The target is a transcriptional regulator of the Spx/MgsR family.

Target sequence: MIKFYGYKRCSTSRKAQKWFDDHHIKYEFQDLVAVPPKKEDLIKWLTAYQNRGLRYFFNTSGQHYRAQNLKEKIPTMTIAQAAELMANDGKLIKRPLVVDEKHLTCGFKEDIYKETWLQK

Starting nanobody, numbered sequentially along the chain: EVQLLESGGGEVQPGGSLRLSCAASGFTVSDSLMSWYRQAPGKQREWVSVIMAGGFTNYAESVKGRFTISRDNAKNTLYLQMSSLRAEDTAVYYCAKLDVKNEYMEQYWGQGTLVTVKP

None of the binders described here has been made or assayed, and their structures and binding effects are all predictions.

## Candidate 1: positions 59 and 100

With p.Tyr59Gln/p.Val100Met, the predicted affinity of the binder falls far below that of the starting design, which remains the current lead. Val100 in CDR3 originally rests against target Glu40 and Ile43, while Tyr59 in CDR2 only grazes target Asn51. The mutant cannot be placed reliably on the target. A longer side chain at position 100 may fit poorly against the target helix, but the effects of the two mutations cannot be separated.

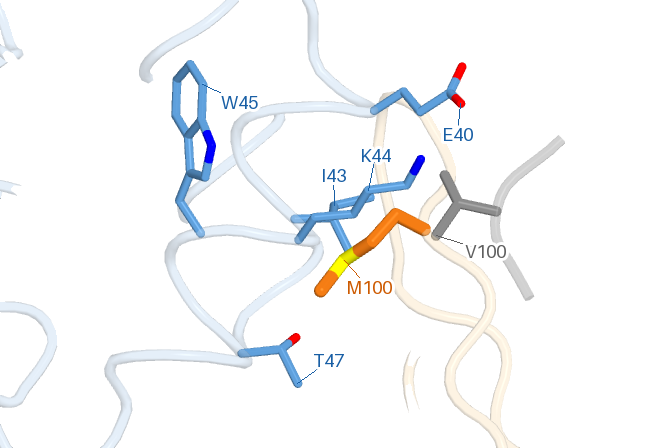
The p.Val100Met mutation overlaid on the earlier pose near target Glu40 and Ile43, with the old side chain in gray, the new one in orange and target residues in blue. The close-ups each come from a single predicted structure, whose polar contacts are dashed; some don't hold up in repeat predictions, and the text doesn't count them.

## Candidate 2: position 50

Carrying p.Val50Met, the binder is predicted to bind far worse than the current lead. Val50 in CDR2 sits against target Ala48, and no dependable complex emerges with methionine. Contact with an alanine brings a side chain close to the target backbone, so there is probably little room for extra length.

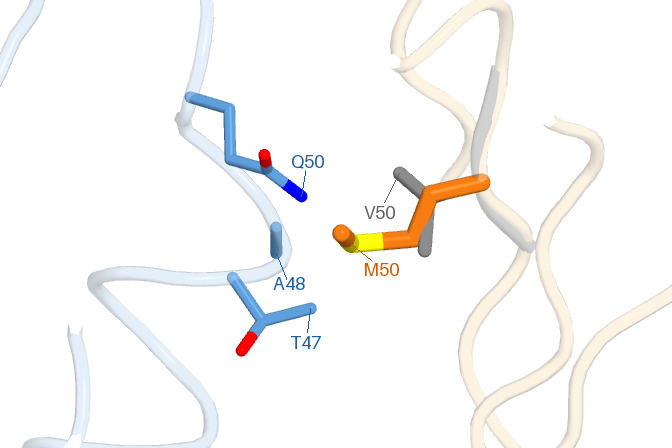
The p.Val50Met mutation overlaid on the earlier pose, beside target Thr47, Ala48 and Gln50.

## Candidate 3: position 56

If p.Phe56Val is engineered into the binder, the target is expected to find it a much looser partner. Phe56 in CDR2 lies against target Tyr49 and Lys102, whereas the valine variant has no well-defined binding mode. Valine is still hydrophobic, but is probably too short to reach the tyrosine ring and the aliphatic stem of the lysine.

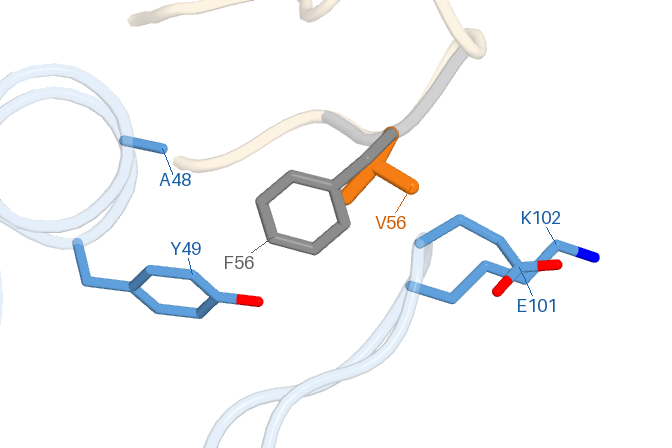
The p.Phe56Val mutation with target Ala48, Tyr49, Glu101 and Lys102.

## Candidate 4: position 98

The p.Leu98Met variant shows sharply reduced predicted binding. Leu98 in CDR3 covers target Ile43, Lys44 and Thr47, and its replacement leaves the complex uncertain. Since methionine is similar in size and also nonpolar, the branched shape of leucine may be what suits this patch.

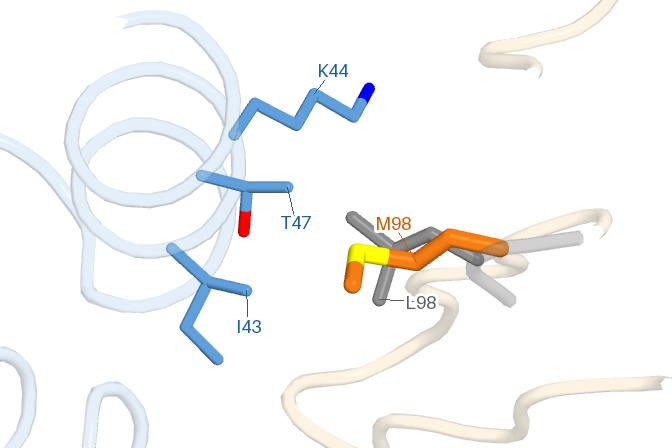
The p.Leu98Met mutation with target Ile43, Lys44 and Thr47.

## Candidate 5: position 103

With p.Glu103Asp, the computed affinity drops steeply. Glu103 in CDR3 leans on target Lys39, but no trustworthy contacts can be assigned to the aspartate. The charge is conserved, which suggests that a carboxylate held closer to the loop backbone is poorly accommodated.

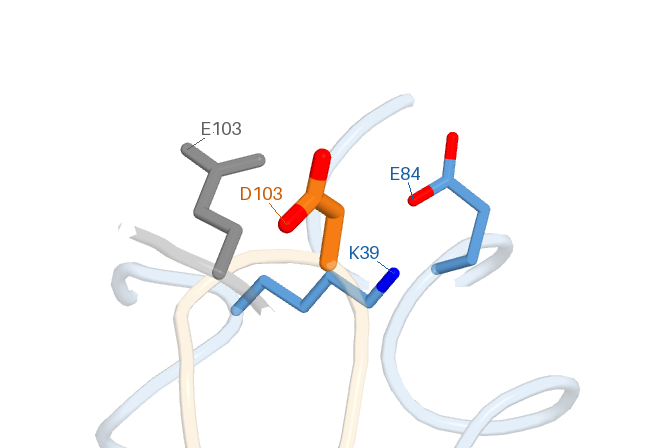
The p.Glu103Asp mutation overlaid on the earlier pose, with target Lys39 and Glu84.

## Candidate 6: position 52

Carrying p.Met52Phe, the binder is modelled as binding much more weakly than the current lead. Met52 in CDR2 touches target Ala48, and the mutant has no convincing position on the target. A rigid ring may be unable to follow a surface to which flexible methionine adapts.

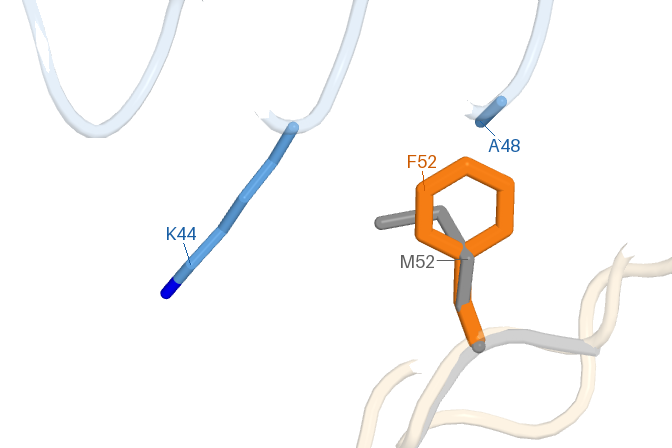
The p.Met52Phe mutation overlaid on the earlier pose, beside target Lys44 and Ala48.

## Candidate 7: positions 56 and 59

If p.Phe56Leu/p.Tyr59Phe is introduced, the target is predicted to find the binder a tighter partner, and this candidate becomes the current lead. Both CDR2 positions keep their neighbours: Leu56 meets target Tyr49 and Lys102, and Phe59, now without a hydroxyl, still only brushes target Asn51. Leucine reaches further than valine and may settle more easily than phenylalanine. The unchanged contacts do not explain the gain, however, and neither mutation can be credited alone.

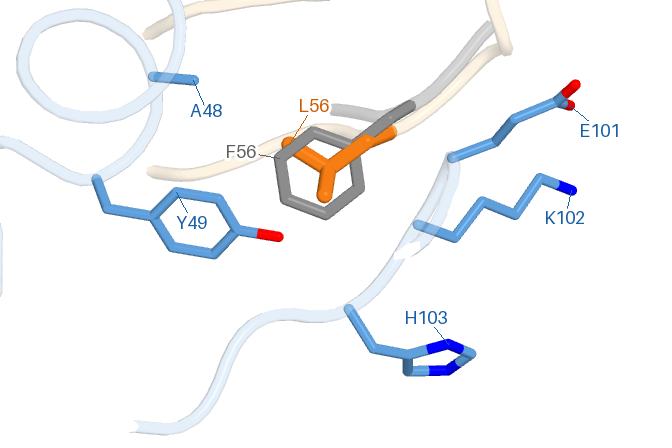
The p.Phe56Leu mutation with target Tyr49, Glu101, Lys102 and His103.

## Candidate 8: position 33

The p.Leu33Phe variant shows far weaker predicted binding than the current lead. Leu33 in CDR1 nestles against target Lys44 and Thr47, which binder Leu98 also contacts. With phenylalanine the complex is no longer reliably defined, perhaps because the ring crowds this shared patch.

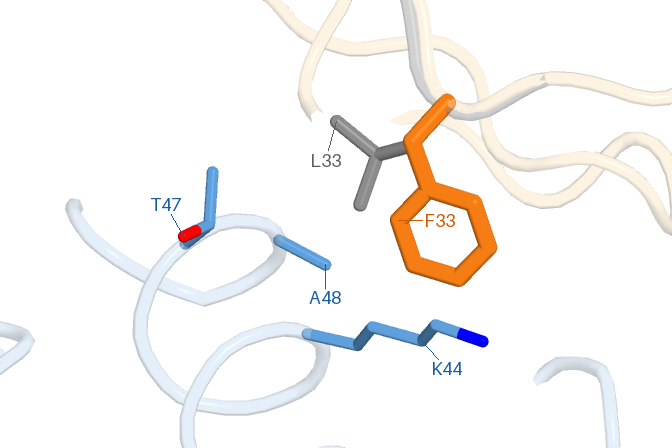
The p.Leu33Phe mutation overlaid on the earlier pose, with target Lys44, Thr47 and Ala48.

## Candidate 9: position 56

With p.Leu56Gln, the modelled affinity falls sharply. Leu56 offers a nonpolar surface to target Tyr49 and Lys102, and the glutamine variant yields no credible arrangement. Glutamine has enough reach, so the likelier difficulty is the cost of partly burying its polar amide.

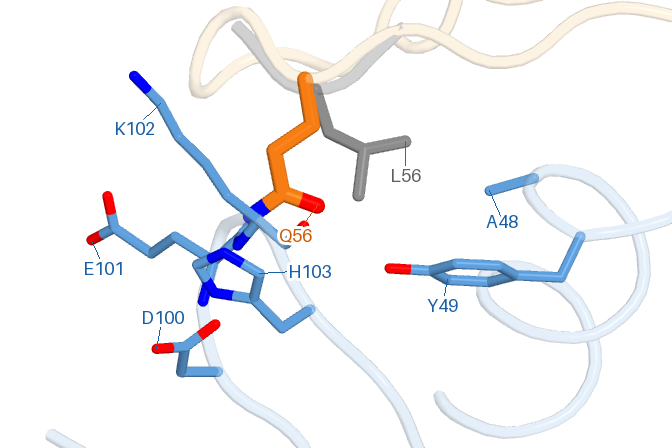
The p.Leu56Gln mutation overlaid on the earlier pose, near target Tyr49, Glu101 and Lys102.

## Candidate 10: position 98

Carrying p.Leu98Ser, the binder is expected to bind far worse than the current lead. Its placement becomes uncertain, and a small polar serine is unlikely to replace the packing of leucine against target Ile43, Lys44 and Thr47. Together with the methionine result, this suggests a need for both nonpolar bulk and a particular shape.

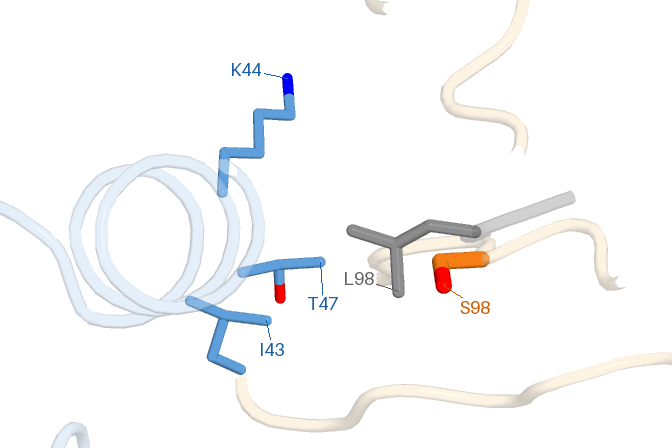
The p.Leu98Ser mutation beside target Ile43, Lys44 and Thr47.

## Candidate 11: position 33

If p.Leu33Gly is built into the binder, a much looser association is predicted. Glycine removes the side chain that meets target Lys44 and Thr47, and no dependable binding mode remains. As phenylalanine also fares badly, the site appears to favor a hydrophobic residue of intermediate size.

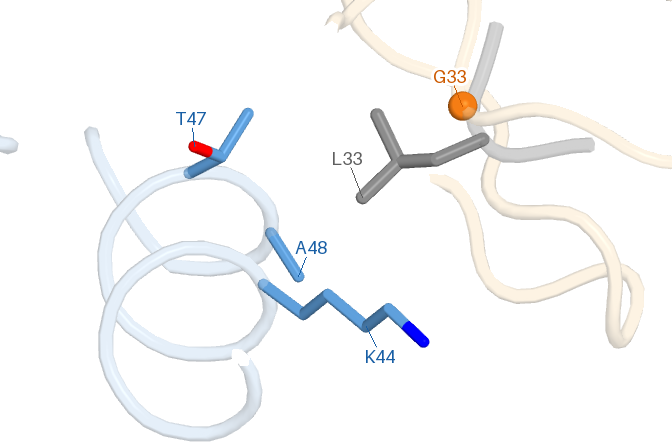
The p.Leu33Gly mutation with target Lys44, Thr47 and Ala48.

## Candidate 12: position 57

The p.Thr57Ile variant shows improved predicted binding and becomes the current lead, retaining Leu56 and Phe59. Neither threonine nor isoleucine at this CDR2 position touches the target consistently, so contacts do not account for the gain. Isoleucine keeps the β-branch while replacing a hydroxyl with hydrocarbon, and might steady the segment that presents binder Leu56 and Asn58.

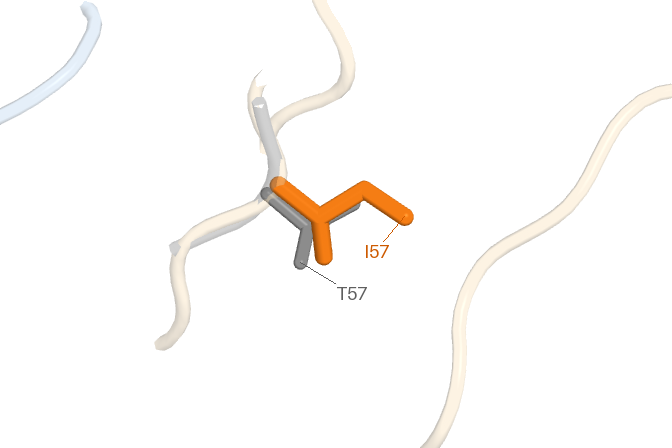
The p.Thr57Ile mutation, with no target residue near enough to be drawn.

## Candidate 13: position 55

With p.Gly55Tyr, the predicted affinity declines greatly. Gly55 in CDR2 makes only glancing contact with target Lys102, and the mutant cannot be positioned with confidence. The turn may require a backbone conformation that glycine adopts easily, or may simply lack space for a ring.

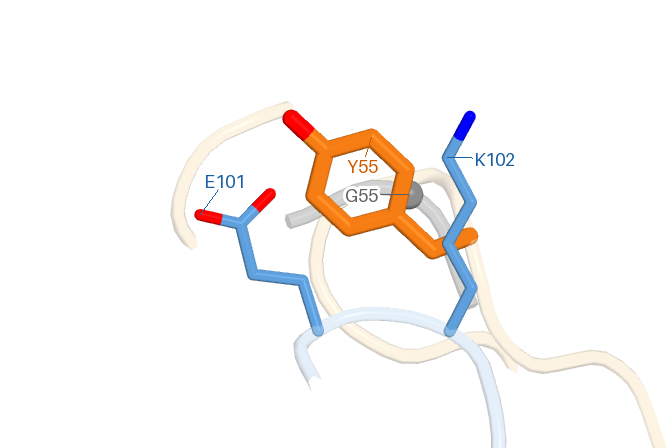
The p.Gly55Tyr mutation beside target Glu101 and Lys102.

## Candidate 14: position 103

Carrying p.Glu103Gly, the binder is predicted to bind better than the current lead, and takes its place. Glu103 lies against target Lys39 and hydrogen-bonds to it through the backbone, but also brings a negative charge close to target Glu84. Glycine gives up the side-chain contact and removes that likely repulsion, while its backbone bonds to both Lys39 and Glu40 of the target.

The interface also adjusts elsewhere. Binder Met52 reaches target Lys44, and binder Leu56 gains contact with target His103 and a hydrogen bond between its backbone and that of target Glu101. Binder Leu98 loses contact with target Ile43. The benefit may therefore reflect a small reseating of the whole binder.

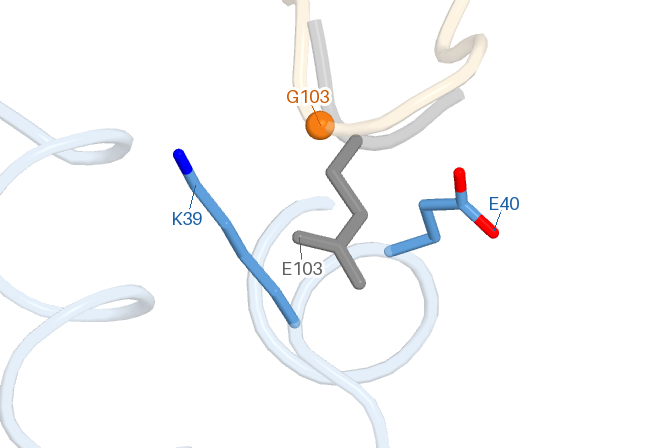
The p.Glu103Gly mutation with target Lys39 and Glu40.

## Candidate 15: positions 56 and 103

If p.Leu56Phe/p.Gly103Asp is engineered into the current lead, the target is expected to find it a far looser partner. The mutations affect both the Leu56 site, at target Tyr49 and Glu101 to His103, and the backbone that bonds to target Lys39 and Glu40. No reliable complex results. Aspartate is a plausible cause, since it is damaging alone in candidate 5 and may return a negative charge near target Glu84, but phenylalanine could contribute too.

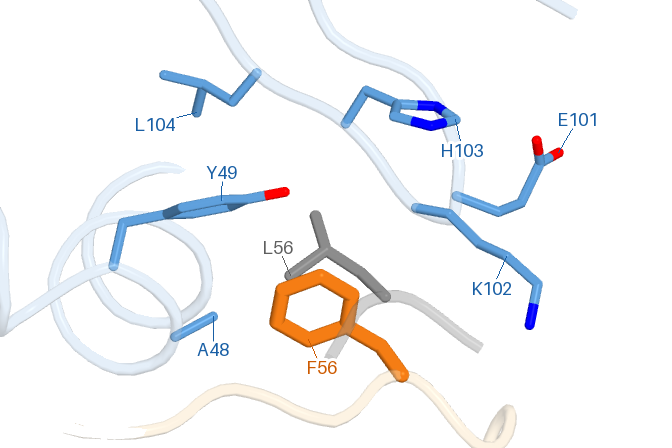
The p.Leu56Phe mutation with target Tyr49, Glu101, Lys102 and His103.

## Candidate 16: position 103

The p.Gly103Ser variant shows reduced computed binding. Serine keeps the backbone hydrogen bonds to target Lys39 and Glu40 and adds packing against Lys39, yet the more distant changes seen with glycine are reversed. Binder Leu98 regains target Ile43, while Met52 loses target Lys44 and Leu56 loses target His103 and its bond to target Glu101. Even a small, neutral side chain thus seems to prevent the seating that glycine allows.

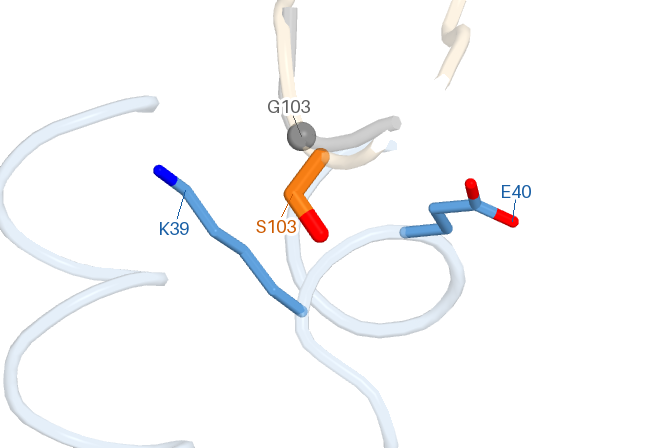
The p.Gly103Ser mutation beside target Lys39 and Glu40.

## Candidate 17: positions 56 and 58

With p.Leu56Asn/p.Asn58Phe, the predicted affinity falls steeply and the binding mode becomes uncertain. In the current lead, Asn58 of CDR2 rests on target Tyr49 and hydrogen-bonds to target Asn51 and the backbone of target Ala48. A phenylalanine side chain cannot form these bonds, and asparagine at position 56 puts a polar group where leucine meets target Tyr49, Lys102 and His103. Either mutation, or both, could be responsible.

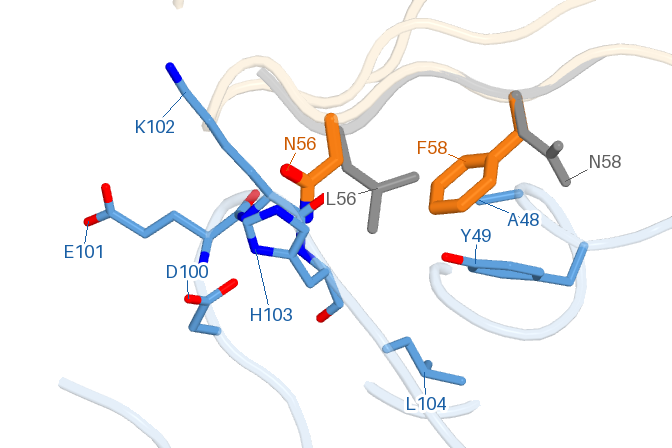
The p.Leu56Asn/p.Asn58Phe mutations overlaid on the earlier pose, near target Ala48, Tyr49, Lys102 and His103.

## Candidate 18: position 56

Carrying p.Leu56Trp, the binder is modelled as binding far worse than the current lead. Tryptophan still meets target Tyr49 and Lys102, but lacks the contact with target His103 and the backbone bond to target Glu101. Binder Met52 also parts from target Lys44. The bulky indole probably holds CDR2 too far from the target loop for the backbones to pair.

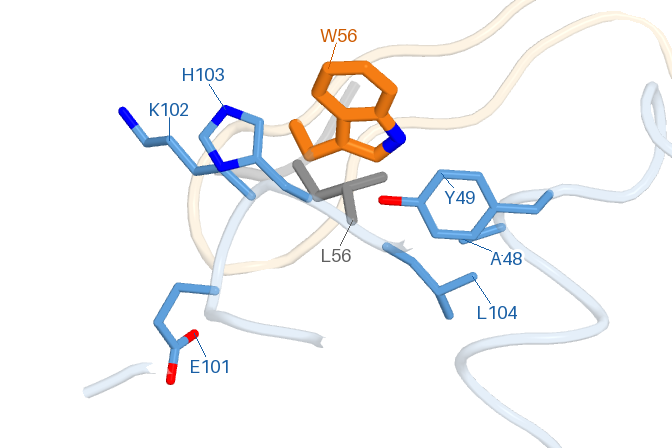
The p.Leu56Trp mutation with target Tyr49, Glu101, Lys102 and His103.

## Candidate 19: position 100

If p.Val100Tyr is introduced, the binder is predicted to become a much looser partner. Val100 contacts target Glu40, Ile43 and Lys44, and tyrosine keeps the first two while exchanging Lys44 for Lys39. Binder Leu98 regains target Ile43, but Met52 loses target Lys44, and Leu56 loses target His103 and the bond to target Glu101. This resembles the serine result at position 103 and suggests that added bulk in CDR3 can displace CDR2.

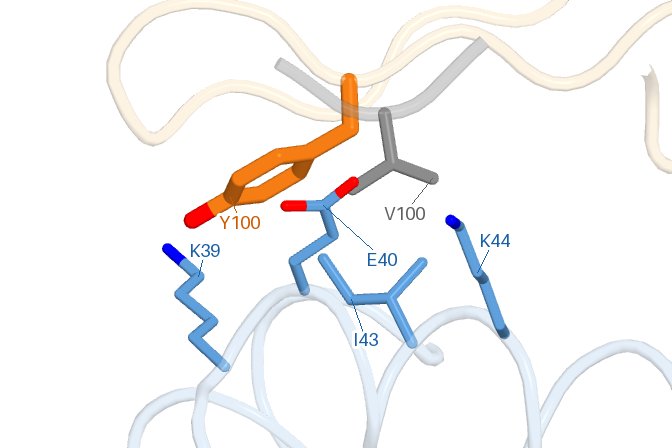
The p.Val100Tyr mutation with target Lys39, Glu40, Ile43 and Lys44.

## The final design and the preferences of the target

The best design is candidate 14, which carries p.Phe56Leu/p.Thr57Ile/p.Tyr59Phe/p.Glu103Gly. It is predicted to bind far better than the starting nanobody, and its interface is modelled with confidence.

Final sequence: EVQLLESGGGEVQPGGSLRLSCAASGFTVSDSLMSWYRQAPGKQREWVSVIMAGGLINFAESVKGRFTISRDNAKNTLYLQMSSLRAEDTAVYYCAKLDVKNGYMEQYWGQGTLVTVKP

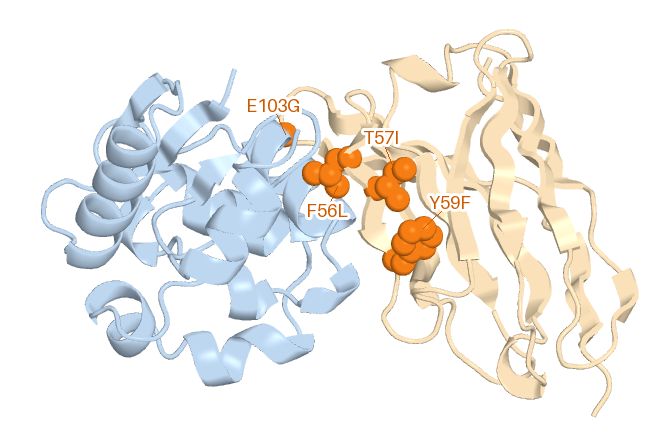
The final complex, with the target in pale blue, the binder in pale orange and the side chains that differ from the start as orange spheres.

The predictions favor aliphatic side chains of closely matched size along the target helix from Glu40 to Ala48. Binder Leu33, Val50, Met52, Leu98 and Val100 supply these, and Met105 extends the patch across target Ile43 and Ile79. Polar contacts lie alongside: binder Asn58 bonds to target Ala48 and Asn51, while framework Tyr37 and Glu61 bond to target Gln50 and Asn51 respectively, with Trp47 lying against both. The roles of Met105 and the framework residues rest on the modelled structure alone.

In CDR2, the predictions favor leucine at position 56, facing target Tyr49, Lys102 and His103 with its backbone bonded to target Glu101. Ile57 helps without steady contact, and the contribution of Phe59 cannot be separated from that of Leu56. In CDR3, they favor glycine at position 103, whose backbone engages target Lys39 and Glu40, assisted at Glu40 by the backbone of binder Asn102.

The changes to avoid, by the same predictions, are aromatic rings at binder positions 33, 52, 55 and 100, extra length at 50, loss of the leucines at 33 and 98, a short, polar or very large residue at 56, and a side chain at 103, particularly aspartate.